# Designing a minibinder against a metal dependent phosphohydrolase

The target was the metal dependent phosphohydrolase of Paenibacillus curdlanolyticus.

Target sequence: MIPLSTLTKAILIATEIHDGQTDKGGNPYILHPLRLLTKASTEDERIVAVLHDVLEDTSYRLQDLVTDGFSQSILDALTALTKLEGESYESFIVRIKQNELATKVKILDIADNMDISRIPTPSEQDIKRIEKYQQALRILYR

Starting binder: SREARARGRAALARLSPDDREALRVAFVDQPEERRDLLFRELLEGLGPRLSPETRAWLVDLREMVRILAEERAAQ

In silico complex, binder last:
């Protein structure tokens, strides 16, 4: 049969892992990584964008992606995009900055997360997250 | 079916412009045969392992993508 493209495999994985998850506006969470596709410039950026949150699920491991044929460049970017235990947000962003592919995807991720129009009644915590995101962007653009 | 199509139109009408654009880039801009393969894998392959809510949304998603593809072809 015709083999699945790498992007198709990524969409299938993200759909399964994010099953049952909703965003803060109550929409299916999978819409978030799909929106990042519109902003990504390369196939690797699209694949990383779609998968950028799947390793937060403790039941899904990096080795599973290796058996599906994702390149080491993609695997490295996904590892960089996954926050470490005990890591501060600033340290996380500084570490992401060291990986070019991860940086490009994180910028897209932050921009989508800053879109307050998808949050009908933004809380004080939502506003504080926006400030955190603005600082992260200043670091990533250096 | 006509019922599935009507649900797809209603679902599409509720999406933001950004979400509609996301569907175009992710699905409509793909060649038709690749798009068909993806939805076959989502619904027939993965679907039995997904929650009923996600399966229902994927059915609506397929219809939304079909509608968007037809709109592009008519332009």
């Amino acid at each position: 049969m015709i083999p699945l493209s790498t992007l198709t495999k990524a969409i299938l994985i993200a759909t399964e892992i994010h099953d049952g998850q909703t965003d803060k506006g109550g929409n299916p969470y999978i819409l978030h990584p799909l929106r990042l596709l519109t902003k990504a410039s390369t196939e690797d950026e699209r694949i990383v964008a779609v998968l950028h949150d799947v390793l937060e699920d403790t039941s899904y491991r990096l080795q599973d992606l290796v058996t599906d044929g994702f390149s080491q460049s993609i695997l490295d970017a996904l590892t960089a995009l996954t926050k470490l235990e005990g890591e501060s947000y600033e340290s996380f962003i500084v570490r992401i900055k060291q990986n070019e592919l991860a940086t490009k995807v994180k910028i897209l991720d932050i921009a989508d997360n800053m879109d307050i129009s998808r949050i009908p009644t933004p809380s004080e915590q939502d506003i504080k997250r926006i400030e955190k995101y603005q600082q992260a962007l200043r670091i990533l653009y250096r | 079916s006509r019922e599935a199509r009507a649900r797809g139109r209603a679902a599409l009408a509720r999406l933001s412009p950004d979400d509609r654009e996301a569907l175009r880039v992710a699905f409509v801009d793909q060649p038709e045969e690749r798009r068909d393969l993806l939805f076959r894998e989502l619904l027939e392959g993965l679907g039995p392992r997904l929650s009923p809510e996600t399966r229902a949304w994927l059915v609506d998603l397929r219809e939304m993508v079909r509608i968007l593809a037809e709109e592009r072809a008519a332009q």

All structures and effects on binding described here were predicted by computer, and none was measured in a laboratory.

## Step 1: L37V+S51R+T54N

Binder L37 rested on target L4, while S51 and T54 hydrogen-bonded to target D19. The starting design was predicted to remain the better binder. N54 kept its bond, but R51 lost steady contact and V37 only grazed the target, so either loss may have mattered.

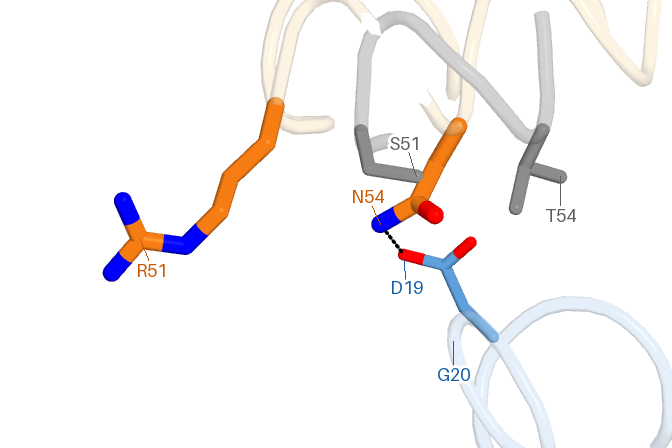
T54N and S51R near target D19 and G20, with old side chains gray, new ones orange and target residues blue. Dashes in these pictures mark polar contacts in a single prediction; some don't hold up in repeat predictions, and the text doesn't count them.

## Step 2: V25L+L37K+L46Y

Binder V25 touched target L37 and T38, binder L37 met target L4, and L46 covered target T15 and E16. Predicted binding fell sharply. No reliable complex emerged, so contacts could not explain why.

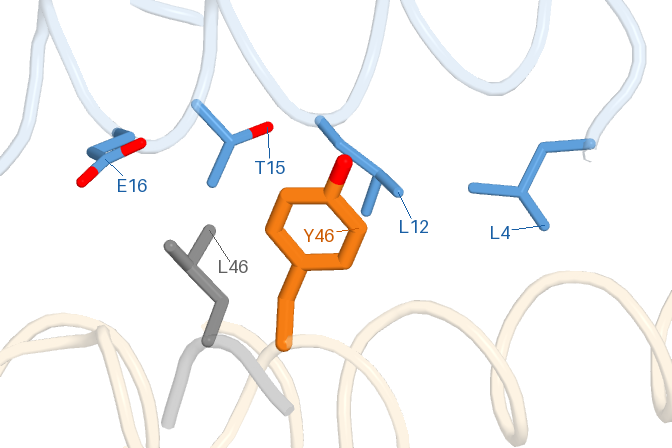
L46Y near target L4, L12, T15 and E16.

## Step 3: L38A+L42E+L58N

Together, these binder leucines covered target T8, I11, L12 and T15. Replacing them left a much weaker predicted binder. Its placement was uncertain, plausibly because small or polar side chains could not cover this largely nonpolar patch.

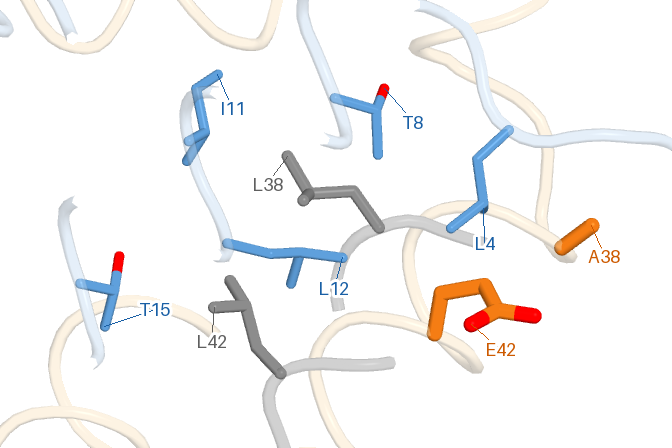
L38A and L42E, overlaid on the earlier pose, near target T8, I11, L12 and T15.

## Step 4: D19S+E41Y+L42F

Binder D19 formed a salt bridge with target R35, E41 touched target L12, and L42 met target L12 and T15. The variant was modelled to bind far worse than the working design. It found no dependable position; removing the charge or crowding the interface with rings might have been responsible.

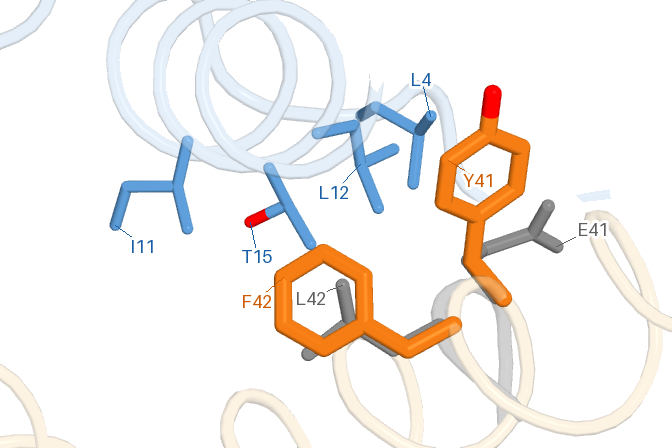
L42F and E41Y, overlaid on the earlier pose, near target L4, I11, L12 and T15.

## Step 5: D18W+L38V+S51Y

Binder D18 sat near the similarly charged target D115, L38 lay against target T8, I11 and L12, and S51 bonded to target D19. Predicted affinity sank far below the working design's. Y51 kept the backbone hydrogen bond but not the side-chain one, and W18 brushed target R35. V38 reached only target T8, suggesting valine was too short.

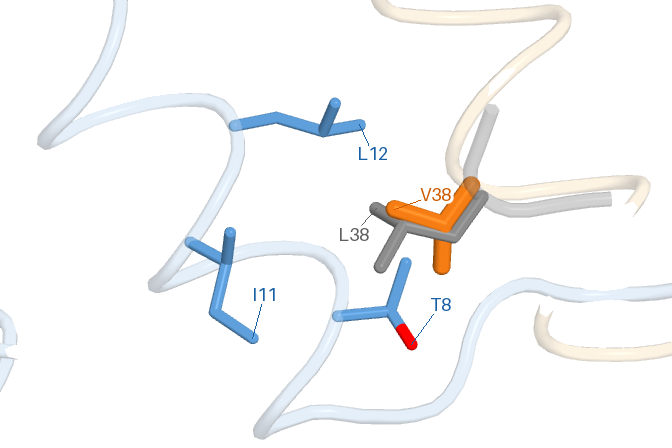
L38V near target T8, I11 and L12.

## Step 6: Q30L+L38F

Binder loop residue Q30 grazed target L7, while L38 occupied the target's T8, I11 and L12 patch. The pair was predicted to weaken binding. F38 covered the same patch, but binder E21 and E41 lost their packing, perhaps because the ring altered how the helices sat.

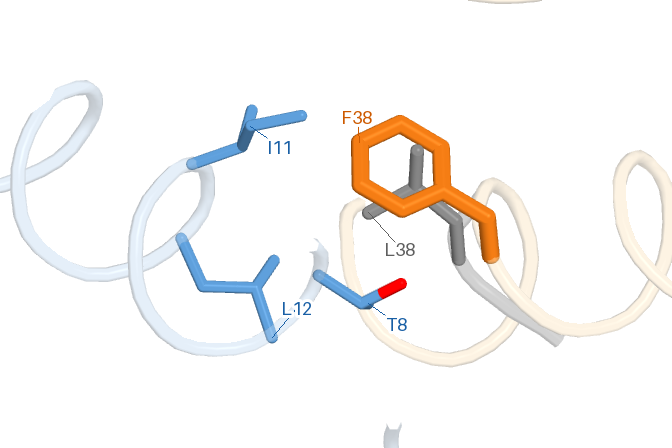
L38F near target T8, I11 and L12.

## Step 7: L38E+L42I

These leucines, a turn apart on binder helix 3, shared target L12. The working design remained by far the better predicted binder. E38 met target L4 instead of its old patch, and I42 no longer reached target T15. The cost of burying a charge probably contributed.

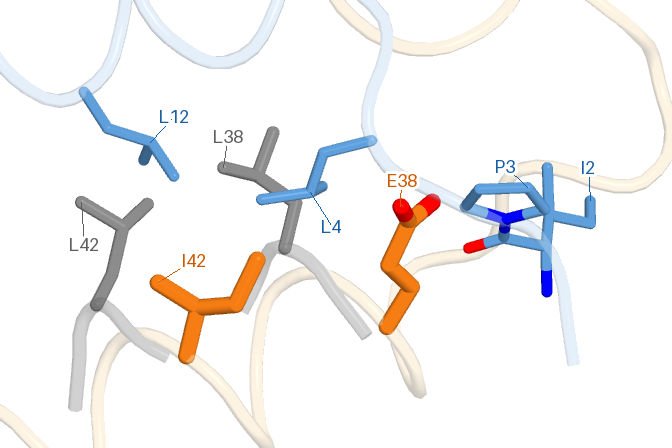
L38E and L42I near target L4 and L12, with the old binder overlaid on the new pose.

## Step 8: D18H+L46Y+L58Q

Binder D18 lay near target D115, and both leucines touched target T15. Computed binding dropped steeply. H18 met target R35 and Y46 met target L12 and E16, but Q58 scarcely reached target T15. Contacts gained elsewhere apparently could not offset poorer nonpolar cover of that threonine.

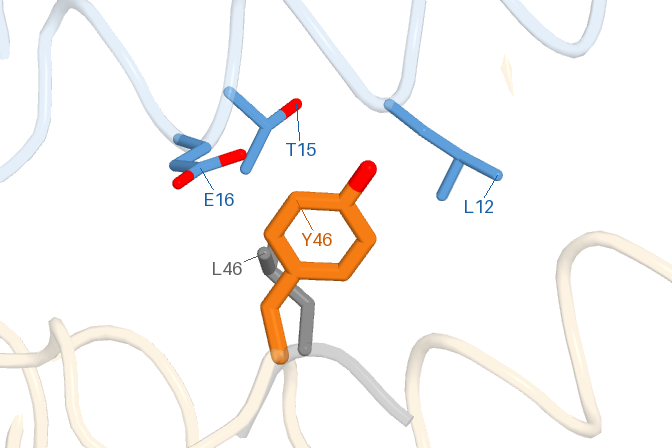
L46Y near target L12, T15 and E16.

## Step 9: L37V+L58F

Binder L37 touched target L4, and L58 touched target T15. The swap gave a weaker predicted binder. V37 made only slight contact, while F58 spread across target I11, T15 and L34. The binder shifted and lost its salt bridge to target R35, possibly the price of accommodating the ring.

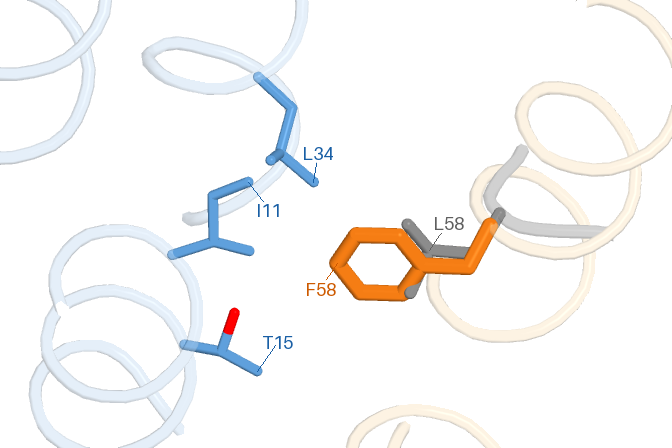
L58F near target I11, T15 and L34, with the old binder overlaid on the new pose.

## Step 10: E41K+L50F+L58T

Binder E41, L50 and L58 rested on target L12, D19 and T15, respectively. The variant was expected to bind worse than the working design. K41 and F50 kept those partners, but T58 lost contact and binder S51 lost its backbone bond to target D19. Either loss could explain the decline.

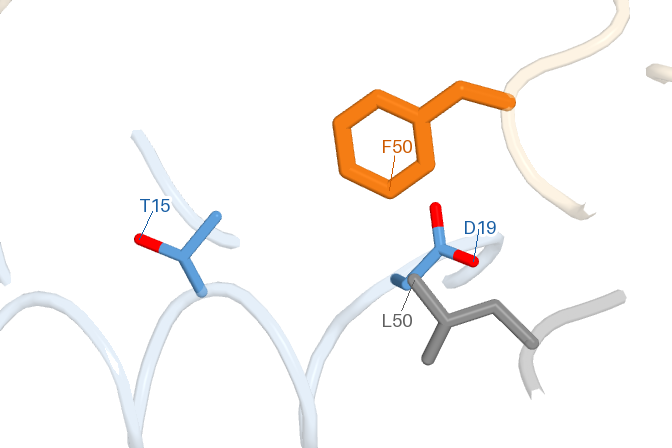
L50F near target T15 and D19, with the old binder overlaid on the new pose.

## Step 11: V25F+L38M+L42K

Binder V25 lay against target L37 and T38, while the leucines covered target T8, I11, L12 and T15. Modelled affinity fell far below the working design's. No trustworthy arrangement emerged. Lysine in a nonpolar site was one suspect, though its effect was not isolated.

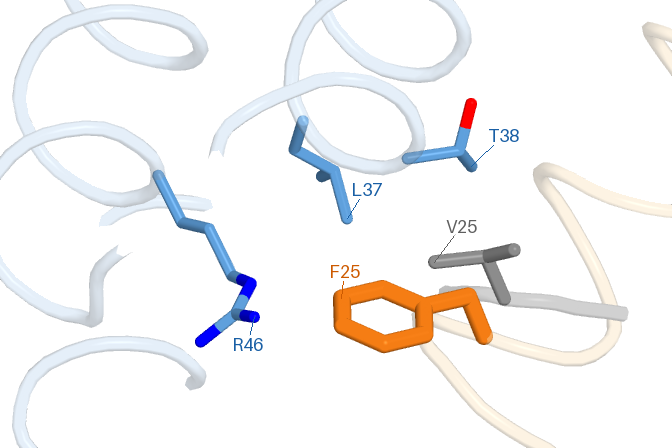
V25F near target L37, T38 and R46.

## Step 12: E21N+R49K+L50F

Binder E21 touched target T38, R49 formed a salt bridge with target E16, and L50 met target D19. These substitutions were predicted to weaken binding. K49 preserved the bridge, while N21 made little contact. F50 extended over target T15 and E16, perhaps displacing binder L46, which moved to target L12.

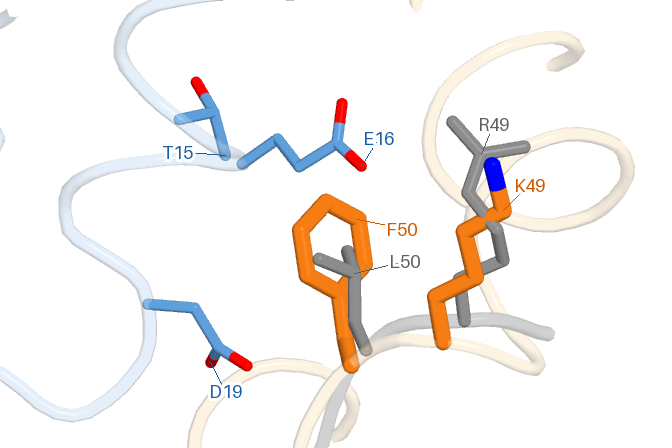
L50F and R49K near target T15, E16 and D19.

## Step 13: Q30Y+E41L+T54R

Binder Q30 brushed target L7, E41 touched target L12, and T54 hydrogen-bonded to target D19. The working design was predicted to bind far better. The variant could not be placed reliably; arginine may have been too long to replace threonine's close bond.

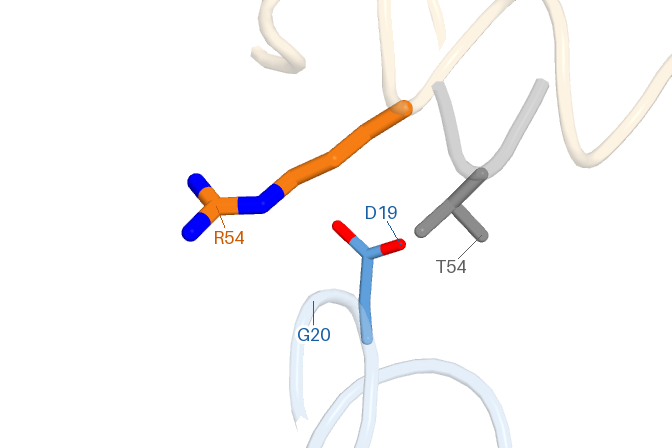
T54R near target D19 and G20.

## Step 14: V25E+E41R+L46N

Binder V25 met target L37 and T38, E41 met target L12, and L46 met target T15 and E16. Predicted binding went down greatly. E25 and R41 kept their partners, but N46 disengaged. Losing leucine's packing and setting a charge against target L37 were both plausible costs.

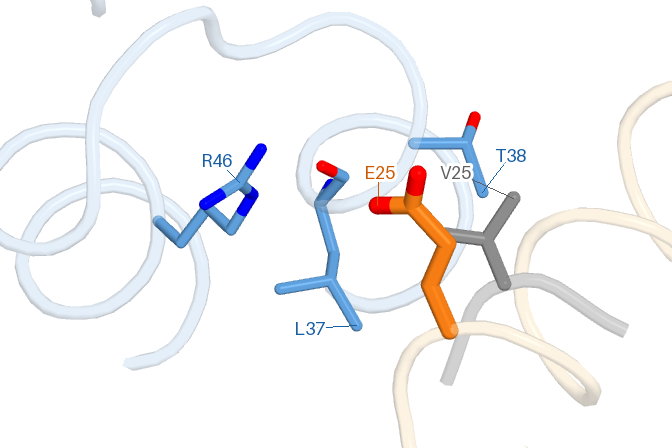
V25E near target L37, T38 and R46.

## Step 15: D18S+R34E+E53K

Binder D18 sat near target D115, R34 grazed target S5, and E53 had no steady partner. The substitutions produced a stronger predicted binder, which became the working design. E34 hydrogen-bonded to target S5 and T8, while S18 and K53 brushed target R35 and T22, respectively. The new bonds and relief of repulsion between aspartates may both have helped.

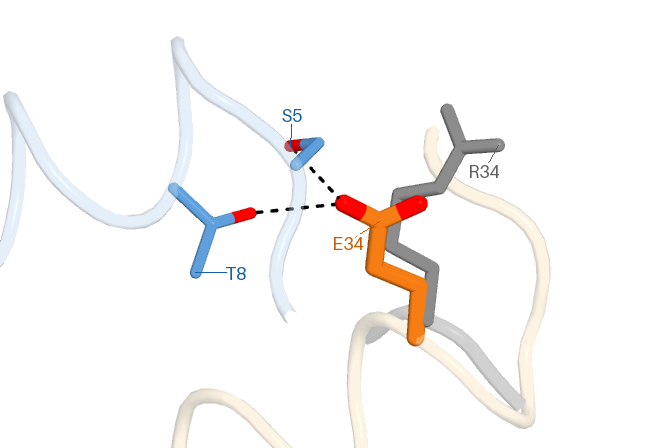
R34E near target S5 and T8.

## Step 16: L15F+D19Y

Binder loop residue L15 skimmed target L31, and binder D19 paired with target R35. The variant was computed to bind far worse than the working design. F15 found no stable contact, and Y19 merely leaned on target R35, suggesting that packing could not replace the salt bridge.

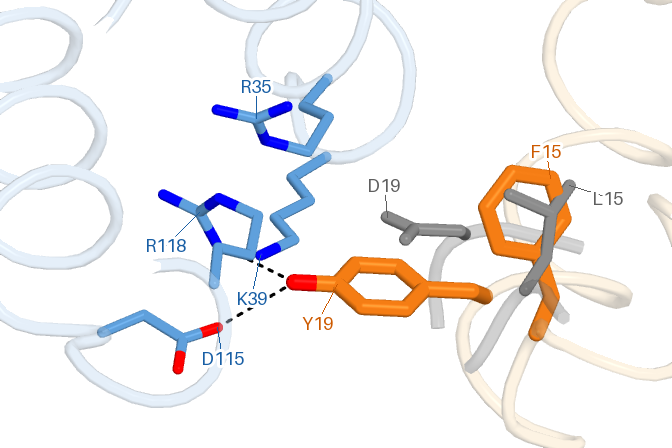
D19Y and L15F near target R35, K39, D115 and R118, with the old binder overlaid on the new pose.

## Step 17: A26V+S51T

A26 on binder helix 2 scarcely reached target L34 and L37, while loop residue S51 bonded to target D19. Predicted affinity rose above the working design's, and both substitutions were kept. V26 settled against both target leucines. T51 retained serine's bonds and added packing, and binder T54 gained a bond to the target G20 backbone. Although some other contacts were lost, these modest enlargements probably filled spare space.

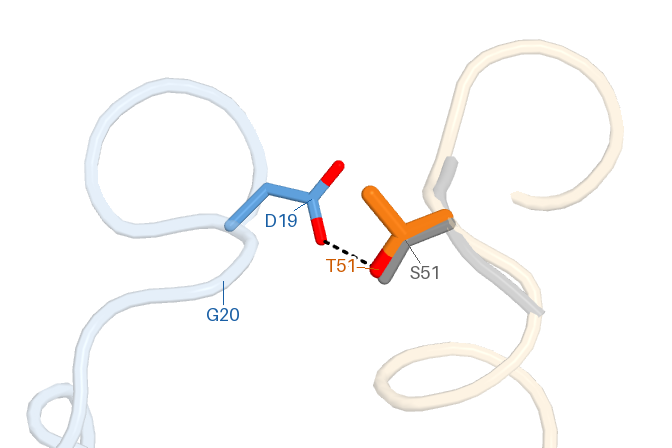
S51T near target D19 and G20.

## Step 18: E41F+R49K+L50H

Binder E41 now touched target L4 and L12, R49 paired with target E16, and L50 covered target E16 and D19. The changes were predicted to weaken binding greatly. F41 kept its partners, but K49 lost the salt bridge and H50 retained only target E16. Lysine had held that bridge in step 12, so the combination seemed more responsible than lysine alone.

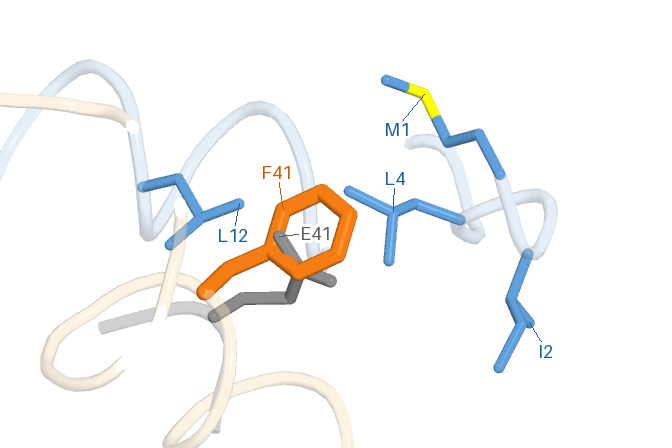
E41F near target M1, I2, L4 and L12.

## Step 19: A4R+S16P+Q30L

Binder A4 and Q30 had no steady target contacts, while loop residue S16 rested on target R118. The variant was predicted to outperform the working design and replaced it. R4 and L30 stayed unengaged, and P16 only grazed target R118. However, that arginine gained a hydrogen bond with binder S18 and a salt bridge with binder D19. Proline may have stiffened the loop and positioned them, though no substitution was isolated.

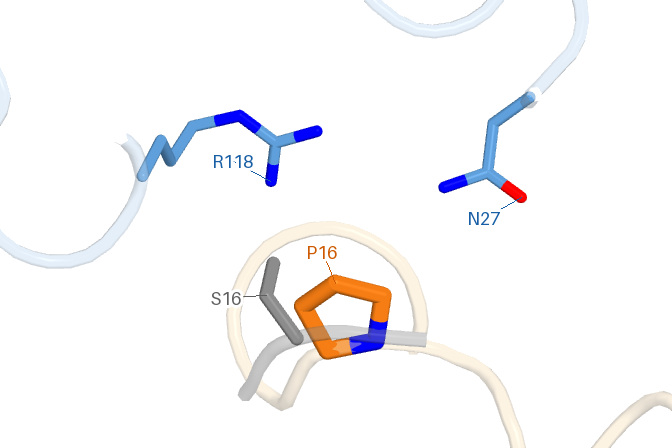
S16P near target N27 and R118.

## The final design and what the target wants

The best design carried A4R+S16P+D18S+A26V+Q30L+R34E+S51T+E53K. Its interface was modelled with confidence, and it was predicted to bind far better than the start.

Final binder: SRERRARGRAALARLPPSDREALRVVFVDLPEEERDLLFRELLEGLGPRLTPKTRAWLVDLREMVRILAEERAAQ

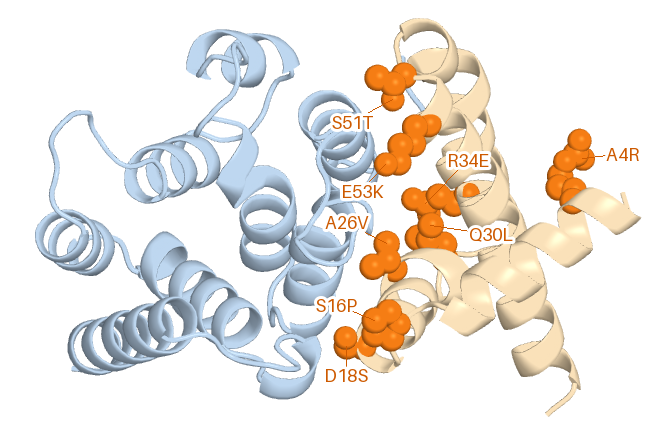
The final complex, with the target pale blue, the binder pale orange and side chains that differ from the start as orange spheres.

The predictions favored keeping binder leucines 37, 38, 42, 46 and 58 over target L4, T8, L12 and T15. Beside them, compact valines at binder 25 and 26 covered target L34, L37 and T38. Binder W57, never varied, lay against target P28, I30 and L31.

Around this nonpolar core, the predictions favored matched polar partners: binder D19 for target R35 and R118, R49 for target E16, E34 for target S5 and T8, and threonines 51 and 54 for target D19. A small neutral residue suited binder position 18.

They disfavored variants that shortened the core leucines, made them polar, charged or aromatic, or broke the salt bridges. Because substitutions always came in groups, each preference at a single position remained an inference.